Mutating a nanobody against a Devosia DUF6894 family protein

This site on a DUF6894 family protein from Devosia posed a problem of mixed chemistry. Hydrophobic side chains lay among charged, mostly acidic ones, across helical, strand and loop surfaces. A nanobody had to shield the former from water while offering the latter something in exchange for the water it displaced. All structures and binding effects here were model predictions, and experiments might show otherwise.

The target sequence, possibly one domain of the protein: MPRYFFDIKDDKESSVDSTGIELPNMDAAIREARRALAEMVGESLRDRGNGDIAVRIRDGAEGPVLLEVSLSTTMPDGKPKQK

The starting nanobody: QVQLVESGGALVQPGGSLRLSCAASGFTRSSMIMRWYRQAPGKEREWVAGMLFGYDFKSYEDSVKGRFTISRDDARNTVYLQMNSLKPEDTAVYYCNVEGVRDYWGQGTQVTVSS

Modelled complex:
């Protein structure tokens, strides 16, 4: 099975995956990244974070694949709220 | 803060079995990968086994395949390493690692395989 590496970051922290994990294919890697992002964003927002989180999937052949979530807020005057 | 505490290390004879535990406090479902590493005296720390937090995919270093099994109990926030058919070369300090946005490590538990 190919080996996939998951790098993760939010507005404060990041981690670089130097070990990876064997998965059947990129679709499986993306599916897990989507699951993890959903939990990370939920936790961030509940903890008064900004909800901005990214996962980068590397393998050397099909990658990198980047999944990003961000939240923007537009105030009544049409201006964005500061993060 | 997440804290990881390994336990279950012991002295065993070759061919024996042990189960290591890694109990997490402050653990969250936002974790990505759970892994076991080991470090023998005078050697660099090496990866042993890993599993995804969400999906049931598991991966093993070649020398432990068929002998070691990684698993978890979500209700207890605990990761396990079942080690069977132990050999003297499995002697090491075993470390639990959890990767998410932050990277967390336990303090290690000593496994000694000797007659």
């Amino acid at each position: 099975m190919p080996r996939y590496f998951f790098d993760i970051k939010d507005d404060k922290e990041s981690s670089v995956d130097s070990t990876g994990i064997e998965l059947p294919n990129m679709d499986a890697a993306i599916r897990e990244a989507r699951r993890a992002l959903a939990e990370m964003v939920g936790e961030s927002l509940r903890d008064r974070g900004n909800g901005d989180i990214a996962v980068r999937i590397r393998d050397g052949a099909e990658g990198p694949v980047l999944l990003e979530v961000s939240l923007s807020t537009t105030m009544p005057d049409g201006k964005p709220k500061q993060k | 803060q997440v804290q990881l505490v390994e336990s279950g290390g012991a002295l065993v004879q070759p061919g024996g079995s042990l189960r290591l535990s890694c109990a997490a406090s402050g653990f969250t479902r936002s974790s990505m990968i759970m892994r076991w590493y080991r470090q023998a005296p005078g050697k660099e720390r090496e990866w042993v086994a890993g599993m995804l937090f969400g999906y049931d995919f598991k991966s093993y270093e070649d020398s432990v395949k068929g002998r070691f099994t990684i698993s978890r109990d979500d209700a207890r926030n605990t990761v396990y390493l079942q080690m069977n058919s132990l050999k003297p070369e499995d002697t090491a300090v075993y470390y639990c690692n959890v990767e998410g946005v932050r990277d967390y490590w336990g303090q290690g538990t000593q496994v000694t395989v000797s007659s």

Numbering ran sequentially along each chain, without an antibody scheme. Every mutation was in the nanobody, and each candidate was compared with the baseline, the best design up to that point.

The first candidate, S31D/G54S, was predicted to weaken binding. Both original residues had hydrogen bonded through their backbones, S31 in CDR1 to target R35 and G54 in CDR2 to target E32. The variant could not be placed confidently on the target, and neither mutation could be singled out as the cause.

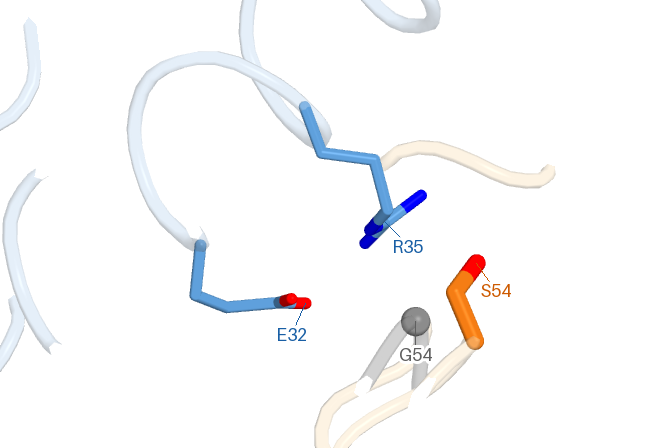
G54S laid onto the baseline pose near target E32 and R35, with the old side chain gray, the new one orange and target residues blue. In every panel, a dashed line is a polar contact in that particular model; a bond that most other predictions lack is treated as absent in the text.

With G100N in CDR3, predicted binding weakened. The backbone of G100 had hydrogen bonded to S15 on a target strand. No reliable pose emerged for asparagine, but glycine can adopt angles and fit spaces that other residues cannot, and this approach may have needed that freedom.

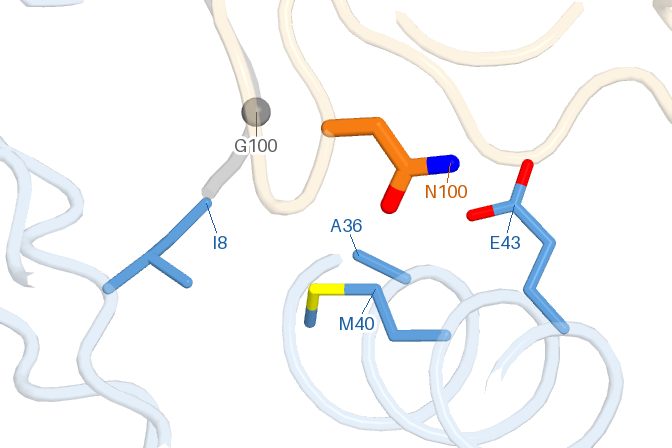
G100N with target I8, A36, M40 and E43.

S30Y/S31T in CDR1 was also predicted to weaken binding. S30 had rested against target E39 and M40 and hydrogen bonded to E43, while S31 held target R35 through its backbone. Larger side chains may have crowded this helical surface, though the new arrangement was too uncertain to tell.

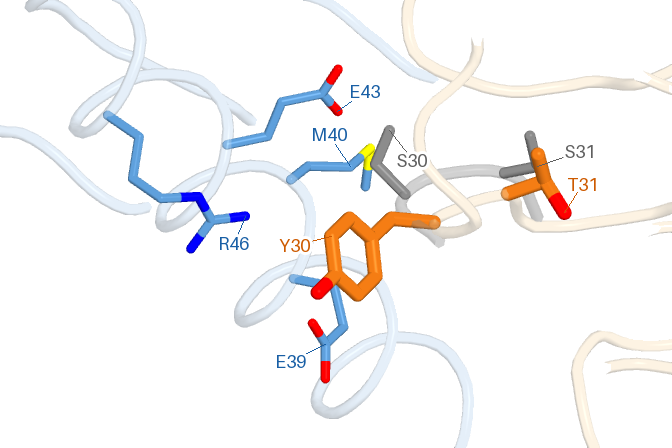
S30Y/S31T with target E39, M40, E43 and R46.

Next came E99N/V101N in CDR3, which weakened modelled binding. E99 had sat against the like-charged target D17, and V101 against target D10 and E13. The pair removed a negative charge but also a hydrophobic side chain, and without a trustworthy pose their effects could not be separated.

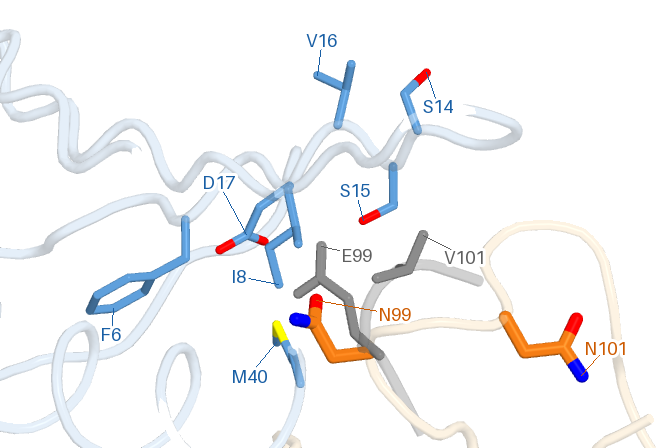
E99N/V101N laid onto the baseline pose, with target F6, I8, S15, D17 and M40.

Weaker binding was predicted for M32N in CDR1. The methionine had reached between strand residues F6 and I8 and helix residues E32, A33 and A36 of the target. Asparagine's contacts were unresolved, but a short polar amide probably made a poor filler for this largely hydrophobic pocket.

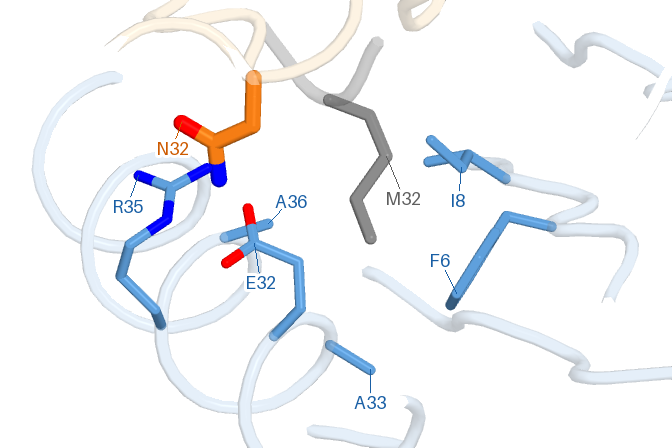
M32N laid onto the baseline pose, with target F6, I8, E32, A33 and A36.

R102H in CDR3 was expected to weaken binding. Arginine had lain against target E13 and formed a salt bridge with it. Histidine is shorter and mostly neutral, so it likely could not maintain that pairing, although the model offered no dependable complex to check.

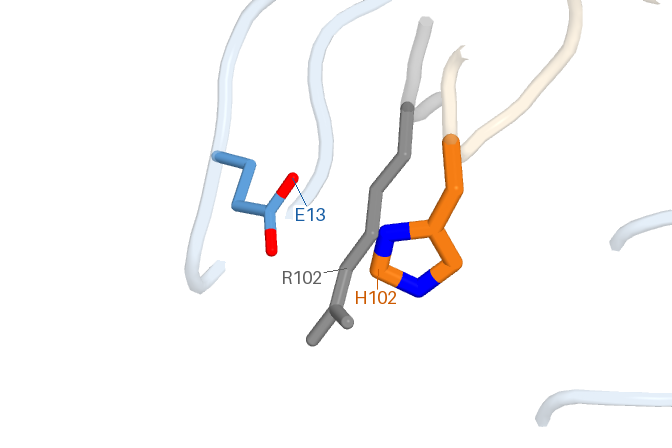
R102H with target E13.

For T28S/M32S in CDR1, the prediction was again weaker binding. T28 had touched and hydrogen bonded to target E43, and M32 had occupied the pocket by target F6 and I8. The variant's placement was uncertain. Serine at 32 might have left the pocket underfilled, but the lost methyl group at 28 could also have mattered.

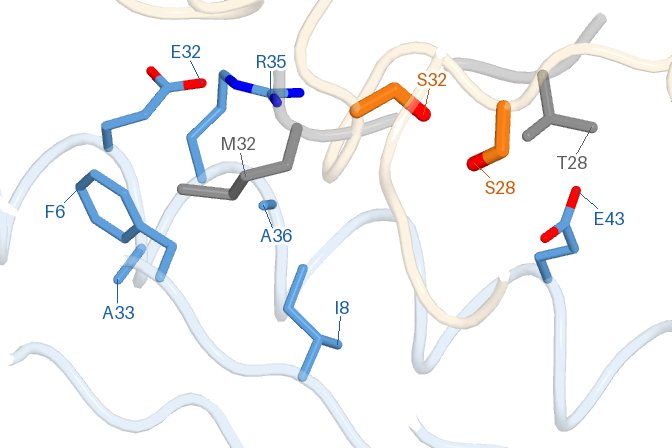
T28S/M32S laid onto the baseline pose, with target F6, I8, A36 and E43.

G100F weakened predicted binding too, leaving no clear counterpart to glycine's backbone bond with target S15. Since both a polar and an aromatic replacement had lost ground, having a side chain here seemed to matter more than its chemistry.

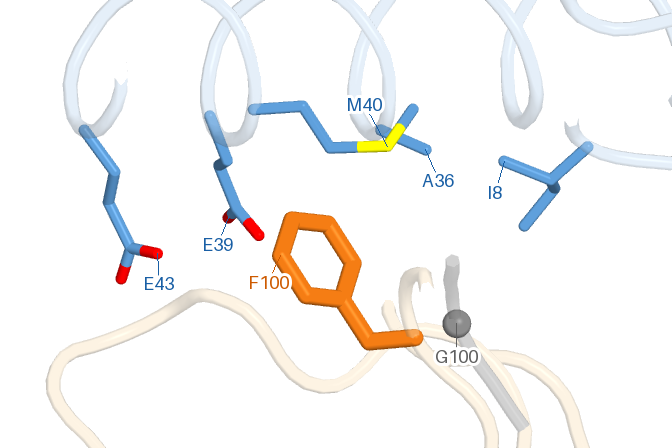
G100F with target I8, A36, E39, M40 and E43.

M32I was predicted to strengthen binding greatly. Isoleucine kept methionine's contacts with target F6, I8 and A36, gave up E32 and A33, and reached M40, which nanobody V101 now touched as well. A branched, less flexible hydrophobe plausibly fitted the pocket more snugly and cost less to immobilize. This candidate replaced the starting design as the baseline.

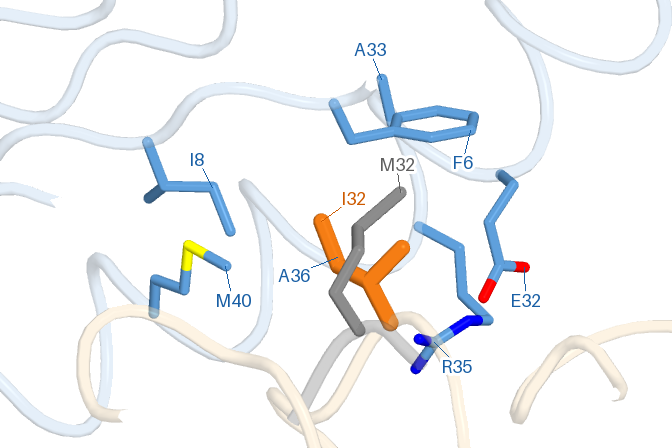
M32I with target F6, I8, E32, A33, A36 and M40.

On that background, V101A was predicted to weaken binding sharply. In the new baseline, valine contacted target I8, D10 and M40, sharing two partners with nanobody I32. Alanine yielded no credible pose, and trimming the valine probably opened a gap in this hydrophobic cluster.

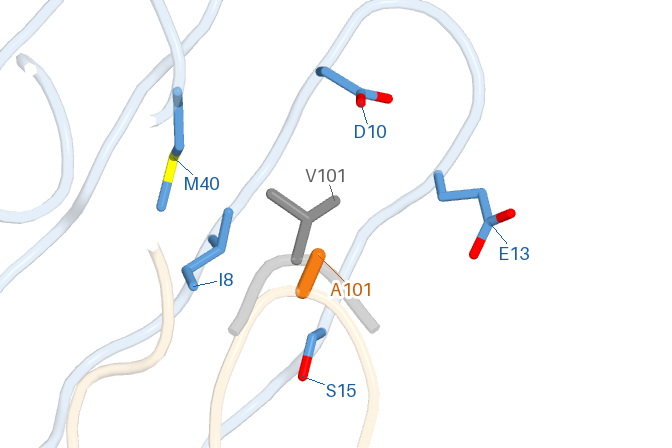
V101A with target I8, D10, E13, S15 and M40.

L52F in CDR2 weakened computed binding by a wide margin. Leucine had nestled against target I21, L23 and E32. Phenylalanine is hydrophobic too, but its broad, rigid ring may not have fitted there, an inference the unsettled model could not confirm.

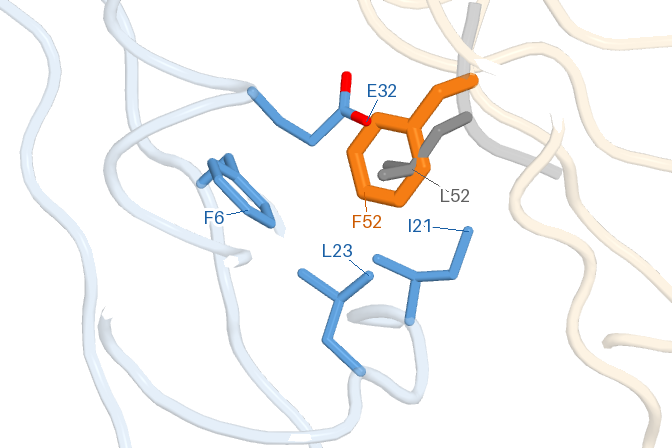
L52F with target F6, I21, L23 and E32.

Much weaker binding was also predicted for R29F/L52F. Besides the leucine, this replaced a CDR1 arginine that had formed a salt bridge with target E39 and a backbone hydrogen bond to target R35. The binding mode was again undetermined. Because L52F alone had caused a large drop, the result said little about R29F.

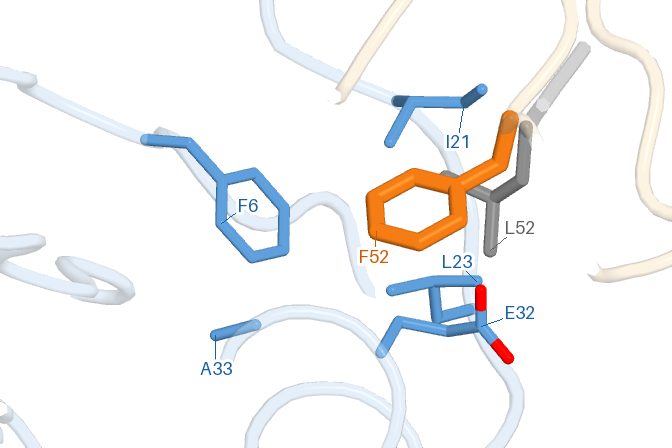
L52F from the R29F/L52F candidate, with target F6, I21, L23, E32 and A33.

S30I was expected to weaken binding severely. Isoleucine had no hydroxyl to offer target E43 and brought extra bulk to the spot beside E39 and M40. Its contacts could not be established, but together with the tyrosine-containing candidate it suggested that this position suited a small polar residue.

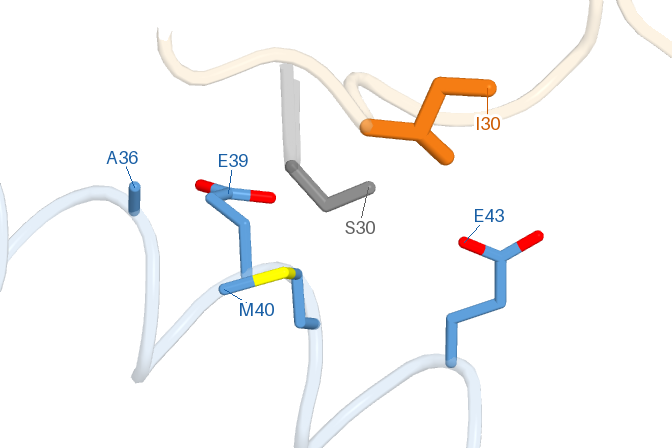
S30I with target A36, E39, M40 and E43.

I33V in CDR1 brought a large predicted weakening of binding. Isoleucine had leaned on target F6 and I21, and valine, only one carbon smaller, produced no convincing complex. That extra reach may have been needed, though the contacts alone did not explain so large an effect.

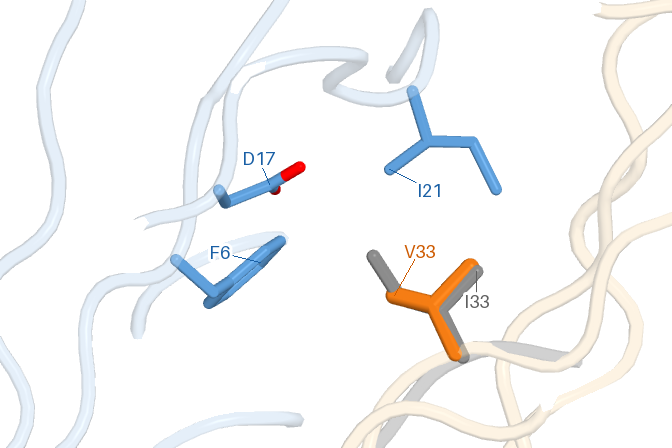
I33V with target F6, D17 and I21.

E99Q was predicted to strengthen binding. Glutamine stayed against target D17 without the like charge, and added hydrogen bonds to target S15 and the backbone of F6. Elsewhere, nanobody S59 came into contact with target I21. Replacing a carboxylate with an amide probably relieved repulsion while supplying a hydrogen bond donor. The earlier E99N had also removed the charge, but was shorter and came paired with V101N. E99Q joined M32I in the baseline.

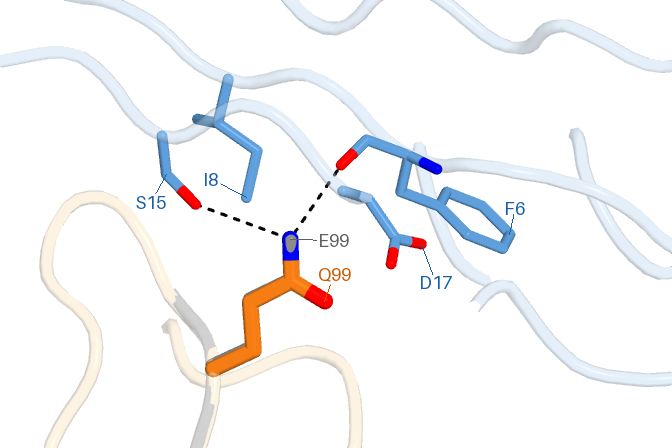
E99Q with target F6, I8, S15 and D17.

F53Y/G54S in CDR2 strengthened predicted binding. Tyrosine lay against target R35 as phenylalanine had, but lost that position's backbone hydrogen bond to target E32. S54 kept glycine's backbone bond to E32 and added a side-chain one. That new bond may have helped, but neither mutation was tested alone, and G54S had lost ground alongside S31D on the starting design. Both mutations were kept.

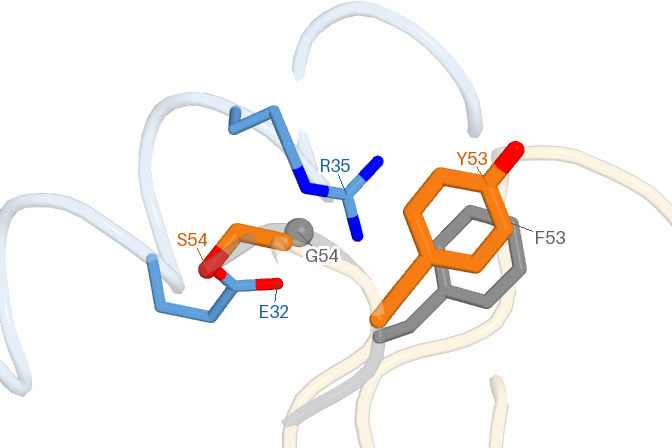
F53Y/G54S with target E32 and R35.

The best design overall carried M32I/F53Y/G54S/E99Q. It had a confidently modelled interface and was predicted to bind far more strongly than the start.

Its sequence: QVQLVESGGALVQPGGSLRLSCAASGFTRSSIIMRWYRQAPGKEREWVAGMLYSYDFKSYEDSVKGRFTISRDDARNTVYLQMNSLKPEDTAVYYCNVQGVRDYWGQGTQVTVSS

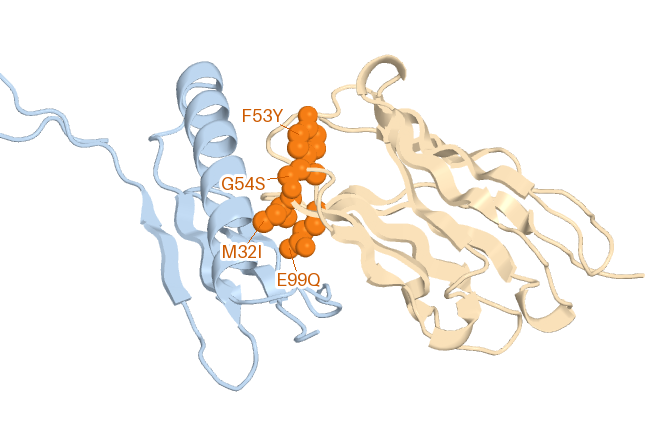
The final complex, with the target pale blue, the nanobody pale orange and side chains that differ from the start as orange spheres.

For this target, the predictions favored closely fitted aliphatic side chains on the nanobody: I32 against target F6, I8 and A36, I33 against F6 and I21, L52 against I21 and L23, and V101 against I8 and M40. Around these they favored partners for the target's acids, with S30 at E43, R102 at E13, neutral Q99 beside D17 and, less certainly, S54 at E32 in combination with Y53. Nanobody R35, Y37, W47 and F57 covered the target's loops but were never varied. The changes to avoid, on these predictions, were a polar residue at nanobody position 32, shorter side chains at 33 or 101, an aromatic ring at 52, hydrophobic bulk at 30, replacing G100, losing the arginine at 102, and an acid at 99.